# A nanobody against the strands and loops of a salmonid SUN domain

A binder at this site on a SUN domain-containing protein from Salmoninae has to cover exposed hydrophobic side chains while accommodating the charges and polar groups scattered among them. Burying the former pays, but stripping water from the latter costs energy unless a partner takes its place. The structures and outcomes below were all calculated, and none rests on a binding measurement.

Target: MTVALSHPVHVTHVTMEHISTAVSPTGHIDSAPKDFAVYGMTTDSEEGTLLGTFMFNQAGDPIQTFKLPNPNSVYRYVELRILSNWGHQDYTCVYRFRVHGQMPSA

Starting nanobody: QVQLVETGGGLVQPGGSLKLSCAASGSTSNIFSMGWYRQAPGKQRELVATMLRDIPLYSEDSVKGRFTISRDNAKNTVYLQMNSLKPEDTAVYYCNAQAYGGVQEEYWGQGTQVTVSS

This is the structural model for those sequences.
Amino acid sequence: MTVALSHPVHVTHVTMEHISTAVSPTGHIDSAPKDFAVYGMTTDSEEGTLLGTFMFNQAGDPIQTFKLPNPNSVYRYVELRILSNWGHQDYTCVYRFRVHGQMPSA
Amino acid sequence: QVQLVETGGGLVQPGGSLKLSCAASGSTSNIFSMGWYRQAPGKQRELVATMLRDIPLYSEDSVKGRFTISRDNAKNTVYLQMNSLKPEDTAVYYCNAQAYGGVQEEYWGQGTQVTVSS
């Protein structure tokens, strides 16, 4: 999944959101993402630069924010690559994915 | 609770090769990613490559074509084979491990110096 940013920014954080067990229609969150990687790109067609790897905690807050380790470069696009889920055989659901950043200073 | 020990750094000429090793000890069962960062003088630490579970991931194309990350699960060890080394690869290389055992934790090694010069 690729997110286009309105302006090139130093990407600092990403937020991953899944529904909680309390509001799940099945009472299960096996479709929640687990392992994922985040890439930054200057165009929508390049492979991008790996910005970080993360694990979304099934047992934690349904909204989790992750700090990227190195916000040196500016990016116009951010790609989310979900590599696993918490056990669902057919699919992975993401309720919301947000990208946070700071405007380049000079 | 996790200790990381890097080996394999050194001085090498341009075009040469080095293989870095990072062995993890302690509470290693919760590690989900192990990999390498580097920091050149006057620059911020940057991701080079990491093994996310069994999937090798590289920071950018220039690294992917020259460096190979691999692991030995039985030894809790990750390797970085660095080929066609250039002076711009000169840096301290740090092992990093990401783990989850109730909270998300990050561990760093002490670093190993890689110097590429004539």
């Amino acid at each position: 999944m690729t997110v286009a940013l309105s302006h090139p920014v130093h990407v600092t954080h990403v937020t991953m959101e899944h529904i909680s067990t309390a509001v799940s229609p099945t009472g299960h969150i096996d479709s929640a993402p687990k392992d994922f990687a985040v890439y930054g790109m200057t165009t929508d067609s390049e492979e991008g630069t790996l910005l970080g790897t993360f694990m979304f905690n099934q047992a934690g807050d349904p909204i989790q924010t992750f700090k990227l380790p190195n916000p040196n470069s500016v990016y116009r696009y951010v790609e989310l690559r979900i590599l696993s889920n918490w056990g669902h055989q057919d699919y992975t659901c993401v309720y919301r994915f947000r990208v946070h950043g700071q405007m380049p200073s000079a | 609770q996790v200790q990381l020990v890097e080996t394999g750094g050194g001085l090498v000429q341009p075009g040469g090769s080095l293989k870095l090793s990072c062995a993890a000890s302690g509470s290693t069962s919760n590690i989900f990613s192990m990999g390498w960062y580097r920091q050149a003088p006057g620059k911020q630490r940057e991701l080079v490559a990491t093994m996310l579970r069994d999937i090798p991931l590289y920071s950018e194309d220039s690294v992917k074509g020259r460096f190979t990350i691999s692991r030995d699960n039985a030894k809790n060890t990750v390797y970085l084979q660095m080929n066609s080394l250039k002076p711009e690869d000169t840096a301290v290389y740090y092992c990093n491990a990401q783990a989850y055992g109730g909270v998300q934790e990050e561990y760093w090694g002490q670093g190993t110096q890689v110097t590429v010069s004539s």

Numbering runs sequentially along each chain, without an antibody scheme. Replacements are always in the binder, and the residues they contact are the target's. Each mutant was built on, and compared with, the current lead, initially the starting nanobody.

## CDR1 and CDR3 around target M55

The first mutant combined F32L and S33R in CDR1, where the phenylalanine lay against target F54 and M55 and the serine hydrogen-bonded to T53. Predicted affinity was far lower, and the complex could not be placed reliably. A smaller hydrophobic group, a bulky charge in a tight polar site, or both may have been responsible.

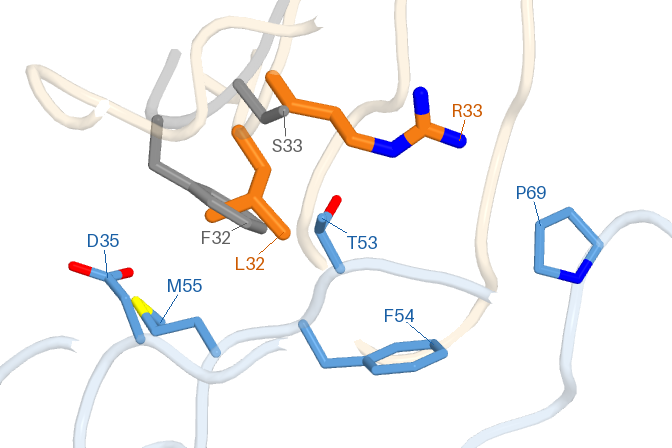
F32L and S33R near target T53, F54 and M55, with old side chains gray, new ones orange and target residues blue. Dashes in these pictures mark polar contacts in a single prediction; the text counts only contacts that most of the models share.

S59F changed a CDR2 residue whose backbone bonded to that of target L50, while Y100S removed a CDR3 ring that touched M55 and N57 and hydrogen-bonded to the latter. Computed binding went up, making this the current lead. F59 had no consistent partner and S100 only grazed M55, but framework R45 gained hydrogen bonds to target N70 and N72. The benefit may have come from a resettling of the interface.

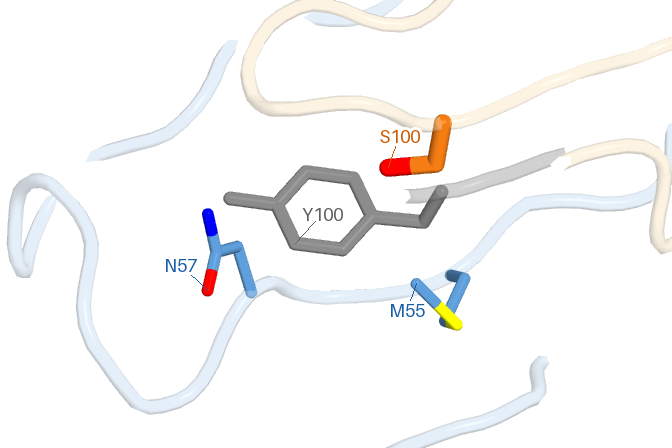
Y100S beside target M55 and N57.

## CDR2 between target D35 and L50

In the new lead, binder R53 formed a salt bridge with target D35, close to the like charge of K34, and Y58 rested on Y39, T49 and L50. The calculation disfavored R53Q with Y58W. Glutamine scarcely reached D35, and tryptophan kept T49 and L50 but not Y39. Losing the ion pair was a plausible cost, though not an isolated one.

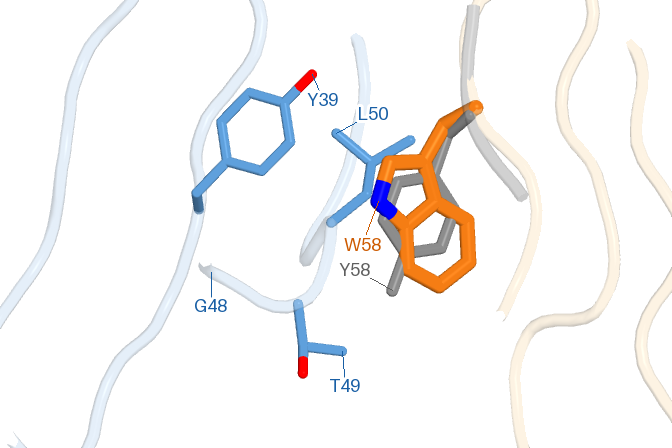
Y58W among target Y39, T49 and L50.

Y58R altered the same tyrosine, together with E106S at a CDR3 glutamate lying against target P69. Predicted binding was essentially unchanged, so the lead stayed. Arginine still covered Y39 and L50, adding a salt bridge to E47 and a hydrogen bond to the G48 backbone, while serine hardly met P69. Gains and losses may have cancelled.

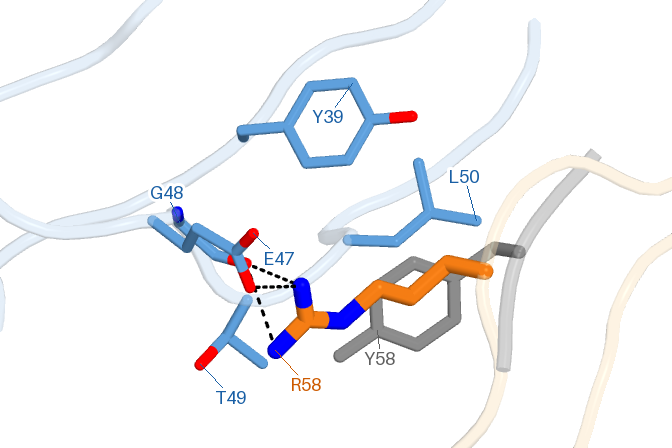
Y58R with target Y39, E47, G48, T49 and L50.

L52V shortened a CDR2 leucine that only brushed target D35, T53 and L83, and Y58F took the hydroxyl off the ring over Y39, T49 and L50. Predicted affinity was lower. Valine sat closer to its neighbors, but phenylalanine retained only L50, and framework contacts with target N70 and N72 thinned. The local gain apparently did not cover those losses.

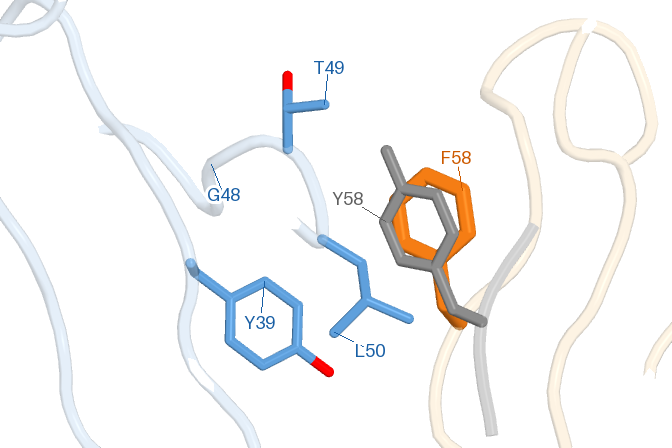
Y58F near target Y39, T49 and L50.

L52N made that loosely engaged leucine polar. Its companion, Q104I, replaced a CDR3 glutamine that hydrogen-bonded to the target backbone at T53 and M55 and leaned on F54 and F66. Computed binding fell sharply, with no dependable arrangement of the chains. Isoleucine cannot supply an amide's hydrogen bonds, which offered one explanation.

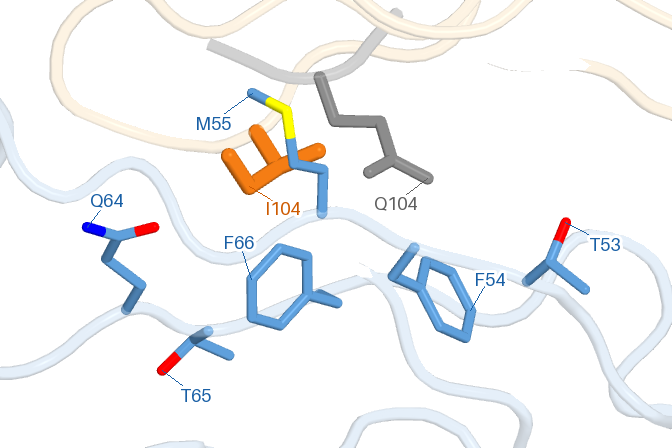
Q104I beside target T53, F54, M55 and F66.

Next, L52G removed the side chain near target D35, T53 and L83, while Y58W enlarged the ring by Y39, T49 and L50. This mutant was strongly disfavored by the calculation. The nanobody moved on the target: W58 hydrogen-bonded to Y39 and binder D54 paired with K34, but the bond from S33 to target T53 disappeared. Glycine may have loosened CDR2 too much.

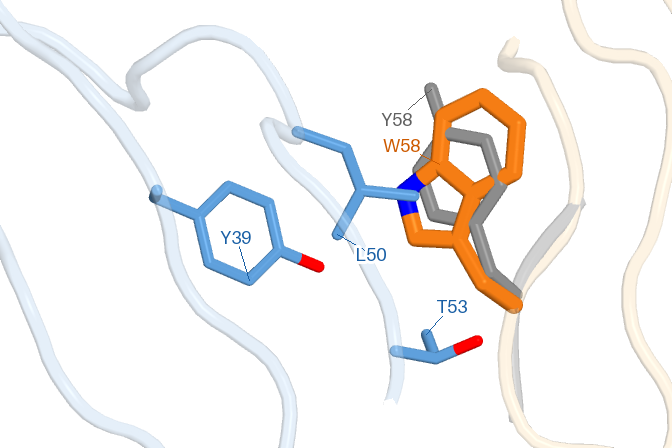
Y58W with target Y39, L50 and T53, the old binder superimposed on the new pose.

L52I and L57V put branched isoleucine and valine in place of CDR2 leucines, the first skimming target D35, T53 and L83 and the second resting on L83. Computed binding held about level, and the lead was retained. I52 fitted more closely and the V57 backbone bonded to Y39, but some framework contacts with N70 and N72 went, perhaps offsetting this.

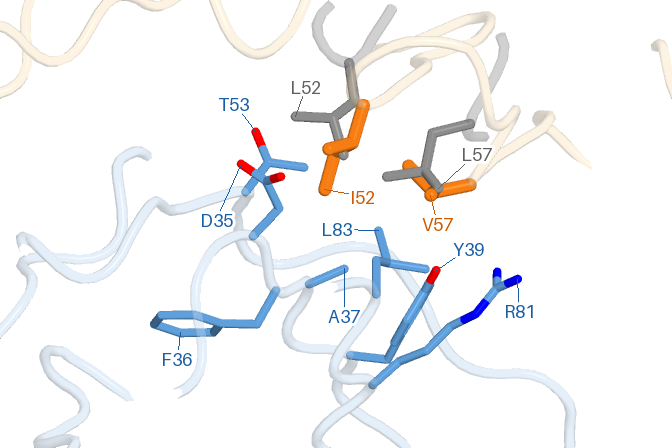
L52I and L57V near target D35, Y39, T53 and L83.

## The surface around target T53

F32L, at the ring covering target T53, F54 and M55, was now paired with T50I, at a CDR2 threonine against target L50. Predicted binding was much weaker. Both new residues kept the old partners, so local contacts explained little, although binder Y37 and R45 lost their hold on target N70.

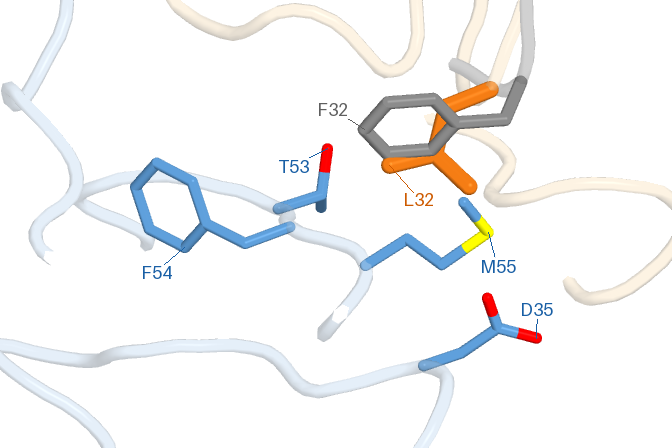
F32L over target T53, F54 and M55.

R53M and Q104L substituted hydrophobic side chains for the salt-bridge partner of target D35 and the amide bonded to the T53 and M55 backbone. Predicted affinity dropped steeply, and no trustworthy complex emerged. Both replacements roughly preserved bulk, suggesting that size could not stand in for polar chemistry at one or both positions.

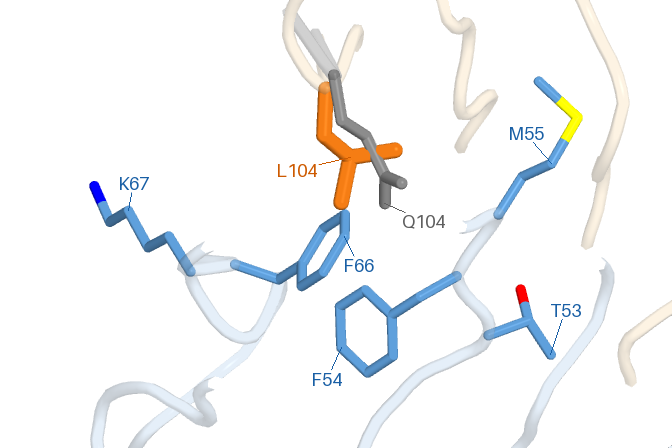
Q104L near target T53, F54, M55 and F66, with the mutant superimposed on the lead's pose.

S33A and Y58F each removed a hydroxyl, from the serine bonded to target T53 and the tyrosine on Y39, T49 and L50. Computed binding went down. Alanine made only glancing contact with T53, and phenylalanine again lost Y39. Either hydroxyl could have mattered, and the framework also gave up contacts with N70 and N72.

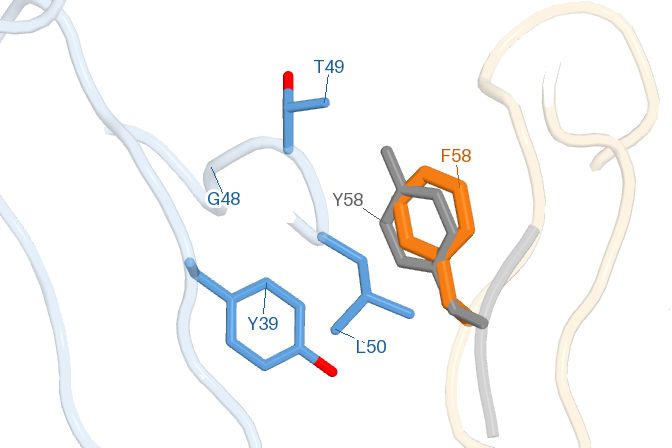
Y58F alongside target Y39, T49 and L50.

L52R brought a charge to the leucine bordering target D35, T53 and L83, while Y58I removed the ring from Y39, T49 and L50. The calculation heavily disfavored the pair and left the binding mode unresolved. Arginine may have been too large for its space despite the nearby aspartate, or isoleucine a poor substitute for a flat ring.

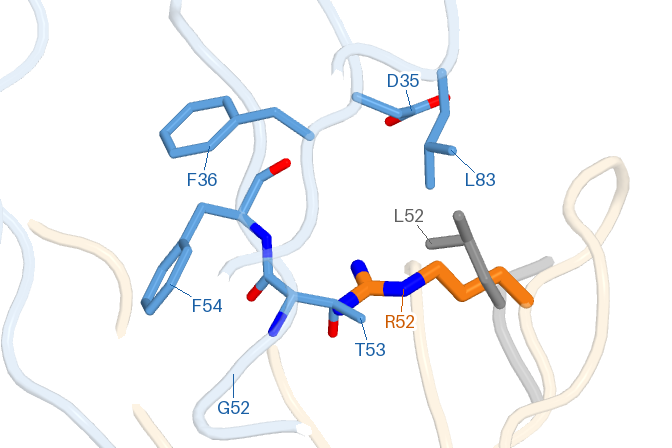
L52R near target D35, T53 and L83, with the mutant superimposed on the lead's pose.

L52I returned at that lightly touching leucine, this time with R53T at the arginine paired with target D35. Predicted binding was far weaker, without a convincing docked structure. Since isoleucine had been tolerated alongside L57V, suspicion fell mainly on threonine, which is short and uncharged.

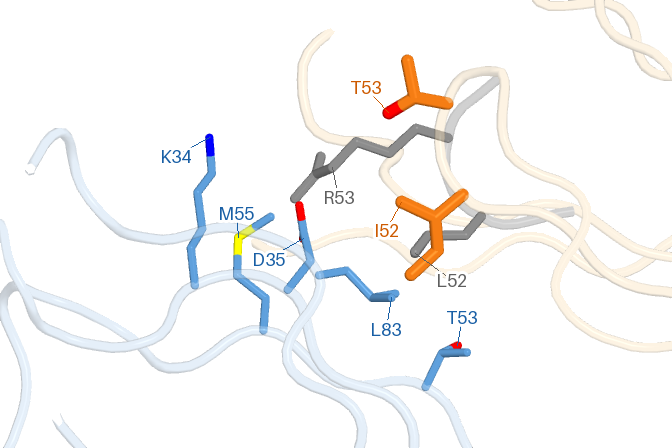
L52I and R53T near target K34, D35, T53 and L83.

## CDR3 and the edges of the site

Q98N shortened a CDR3 glutamine on the fringe of target T53 and P69, and Q104L removed the amide bonded to the T53 and M55 backbone. Predicted affinity was much lower. N98 remained marginal, while L104 touched F54 but lost F66 and the hydrogen bonds. This pointed again to the amide at 104, without isolating it.

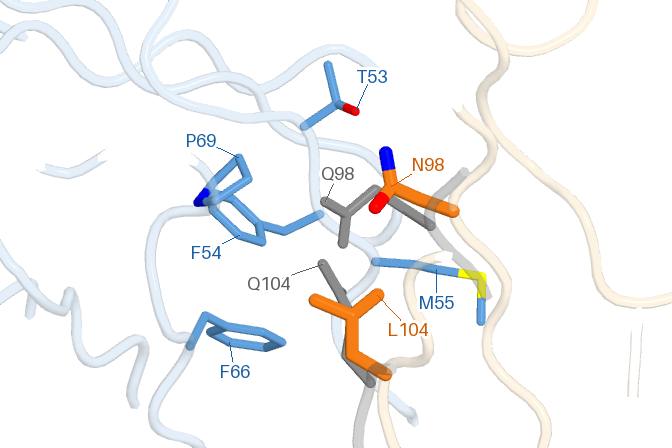
Q104L and Q98N with target T53, F54, M55, F66 and P69.

Y58N exchanged the ring on target Y39, T49 and L50 for a small amide, and G102L added a side chain where CDR3 skirted N57. Predicted binding was weaker. N58 found no lasting partner, L102 stayed peripheral, and binder Q104 lost its bond to the T53 backbone. Uncovering L50 and its neighbors was the likeliest cost.

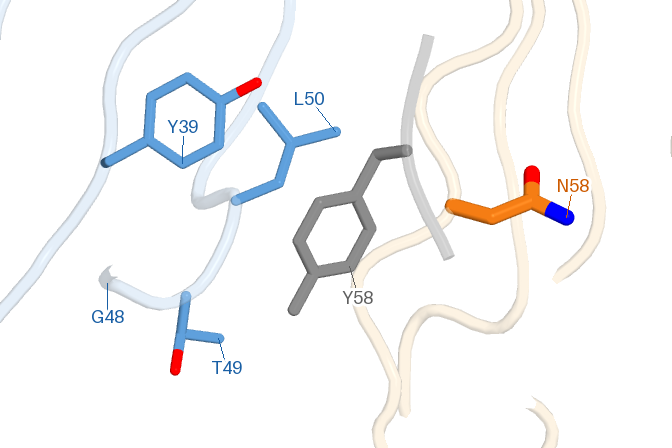
Y58N by target Y39, T49 and L50.

S33E and Q98E placed acids at the serine bonded to target T53 and the glutamine just reaching T53 and P69. Computed binding went down a long way. E33 pressed against T53 without the hydrogen bond, and E98 stayed at the margin. Neither carboxylate found a positive partner, so desolvation probably went unrepaid.

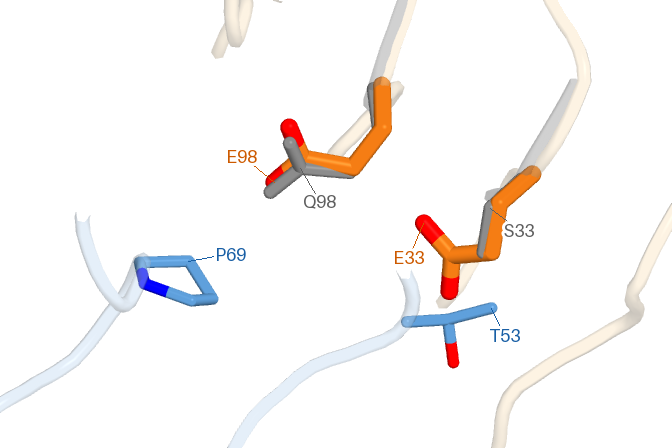
Q98E and S33E near target T53 and P69.

S100G and G102R changed CDR3 residues that lay just within reach of target M55 and N57, respectively. Predicted affinity was about the same, and the lead stood. Both contacts remained faint, although the backbone of binder G101 gained a bond to N57. This part of the loop seemed exposed enough to accommodate very different side chains.

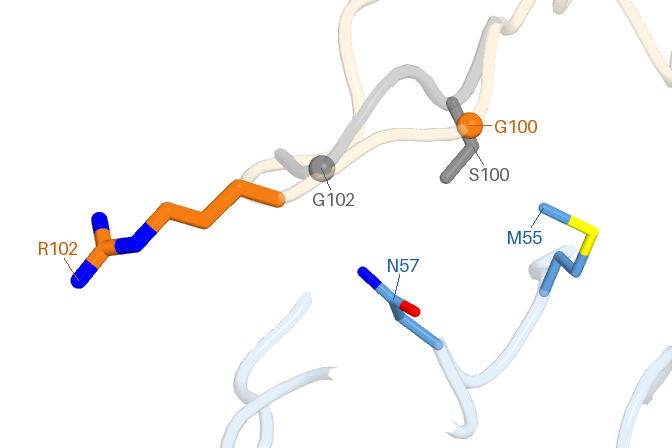
G102R and S100G beside target M55 and N57.

Y58W, at the tyrosine on target Y39, T49 and L50, was then combined with S100K, at the serine grazing M55. Computed binding went up, and this mutant became the current lead. W58 covered T49 and L50, K100 lay against M55, and binder V103 reached F66. Lysine's methylenes may have supplied useful packing. Tryptophan's share was unclear, since it had also appeared in disfavored mutants.

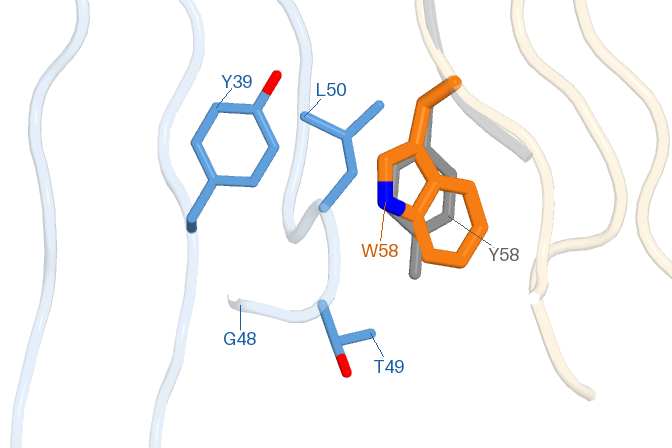
Y58W next to target Y39, T49 and L50.

On that background, R53I replaced the arginine bridging to target D35, and Q98N trimmed the glutamine near T53 and P69. Predicted binding was far weaker, and the nanobody had no well-defined position. Isoleucine cannot pair with aspartate, a likely cost, although Q98N had also been part of another steep decline.

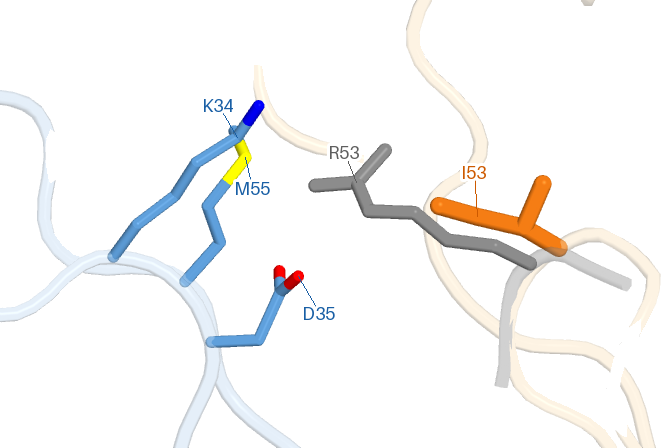
R53I near target K34, D35 and M55, with the mutant superimposed on the lead's pose.

## What this target wants

The best design carried Y58W, S59F and Y100K, the last reached by way of serine. Its predicted binding was far stronger than the starting nanobody's, with moderate confidence in the modelled interface.

Final nanobody: QVQLVETGGGLVQPGGSLKLSCAASGSTSNIFSMGWYRQAPGKQRELVATMLRDIPLWFEDSVKGRFTISRDNAKNTVYLQMNSLKPEDTAVYYCNAQAKGGVQEEYWGQGTQVTVSS

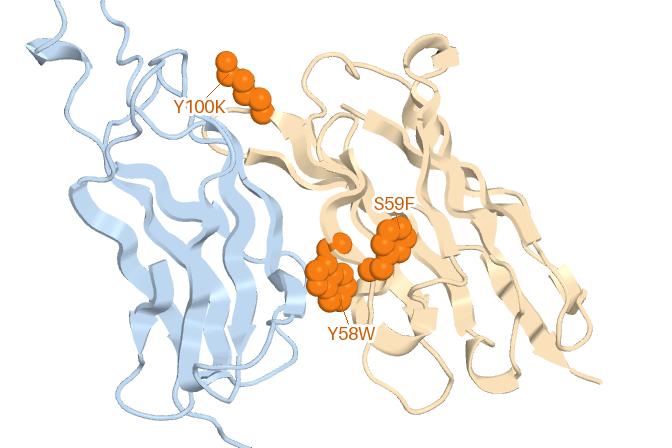
The final complex, with the target pale blue, the binder pale orange and side chains differing from the start as orange spheres.

Because replacements came in pairs, preferences at single positions remained inferences. The predictions favored keeping binder R53 opposite target D35, an amide at 104 for the T53 and M55 backbone, a small hydroxyl at 33 for T53, and phenylalanine at 32 over F54 and M55. Framework Y37, Q44 and R45 held the target's N70 and N72 loop in both improved leads.

At binder position 58, the calculation favored tryptophan or tyrosine over target L50, with arginine tolerated in one pairing. It accepted leucine or isoleucine at 52, and favored lysine at 100 in company with W58. It disfavored mutants with an uncharged residue at 53, an aliphatic one at 104, acids at 33 and 98, glycine or polar residues at 52, or phenylalanine, isoleucine or asparagine at 58.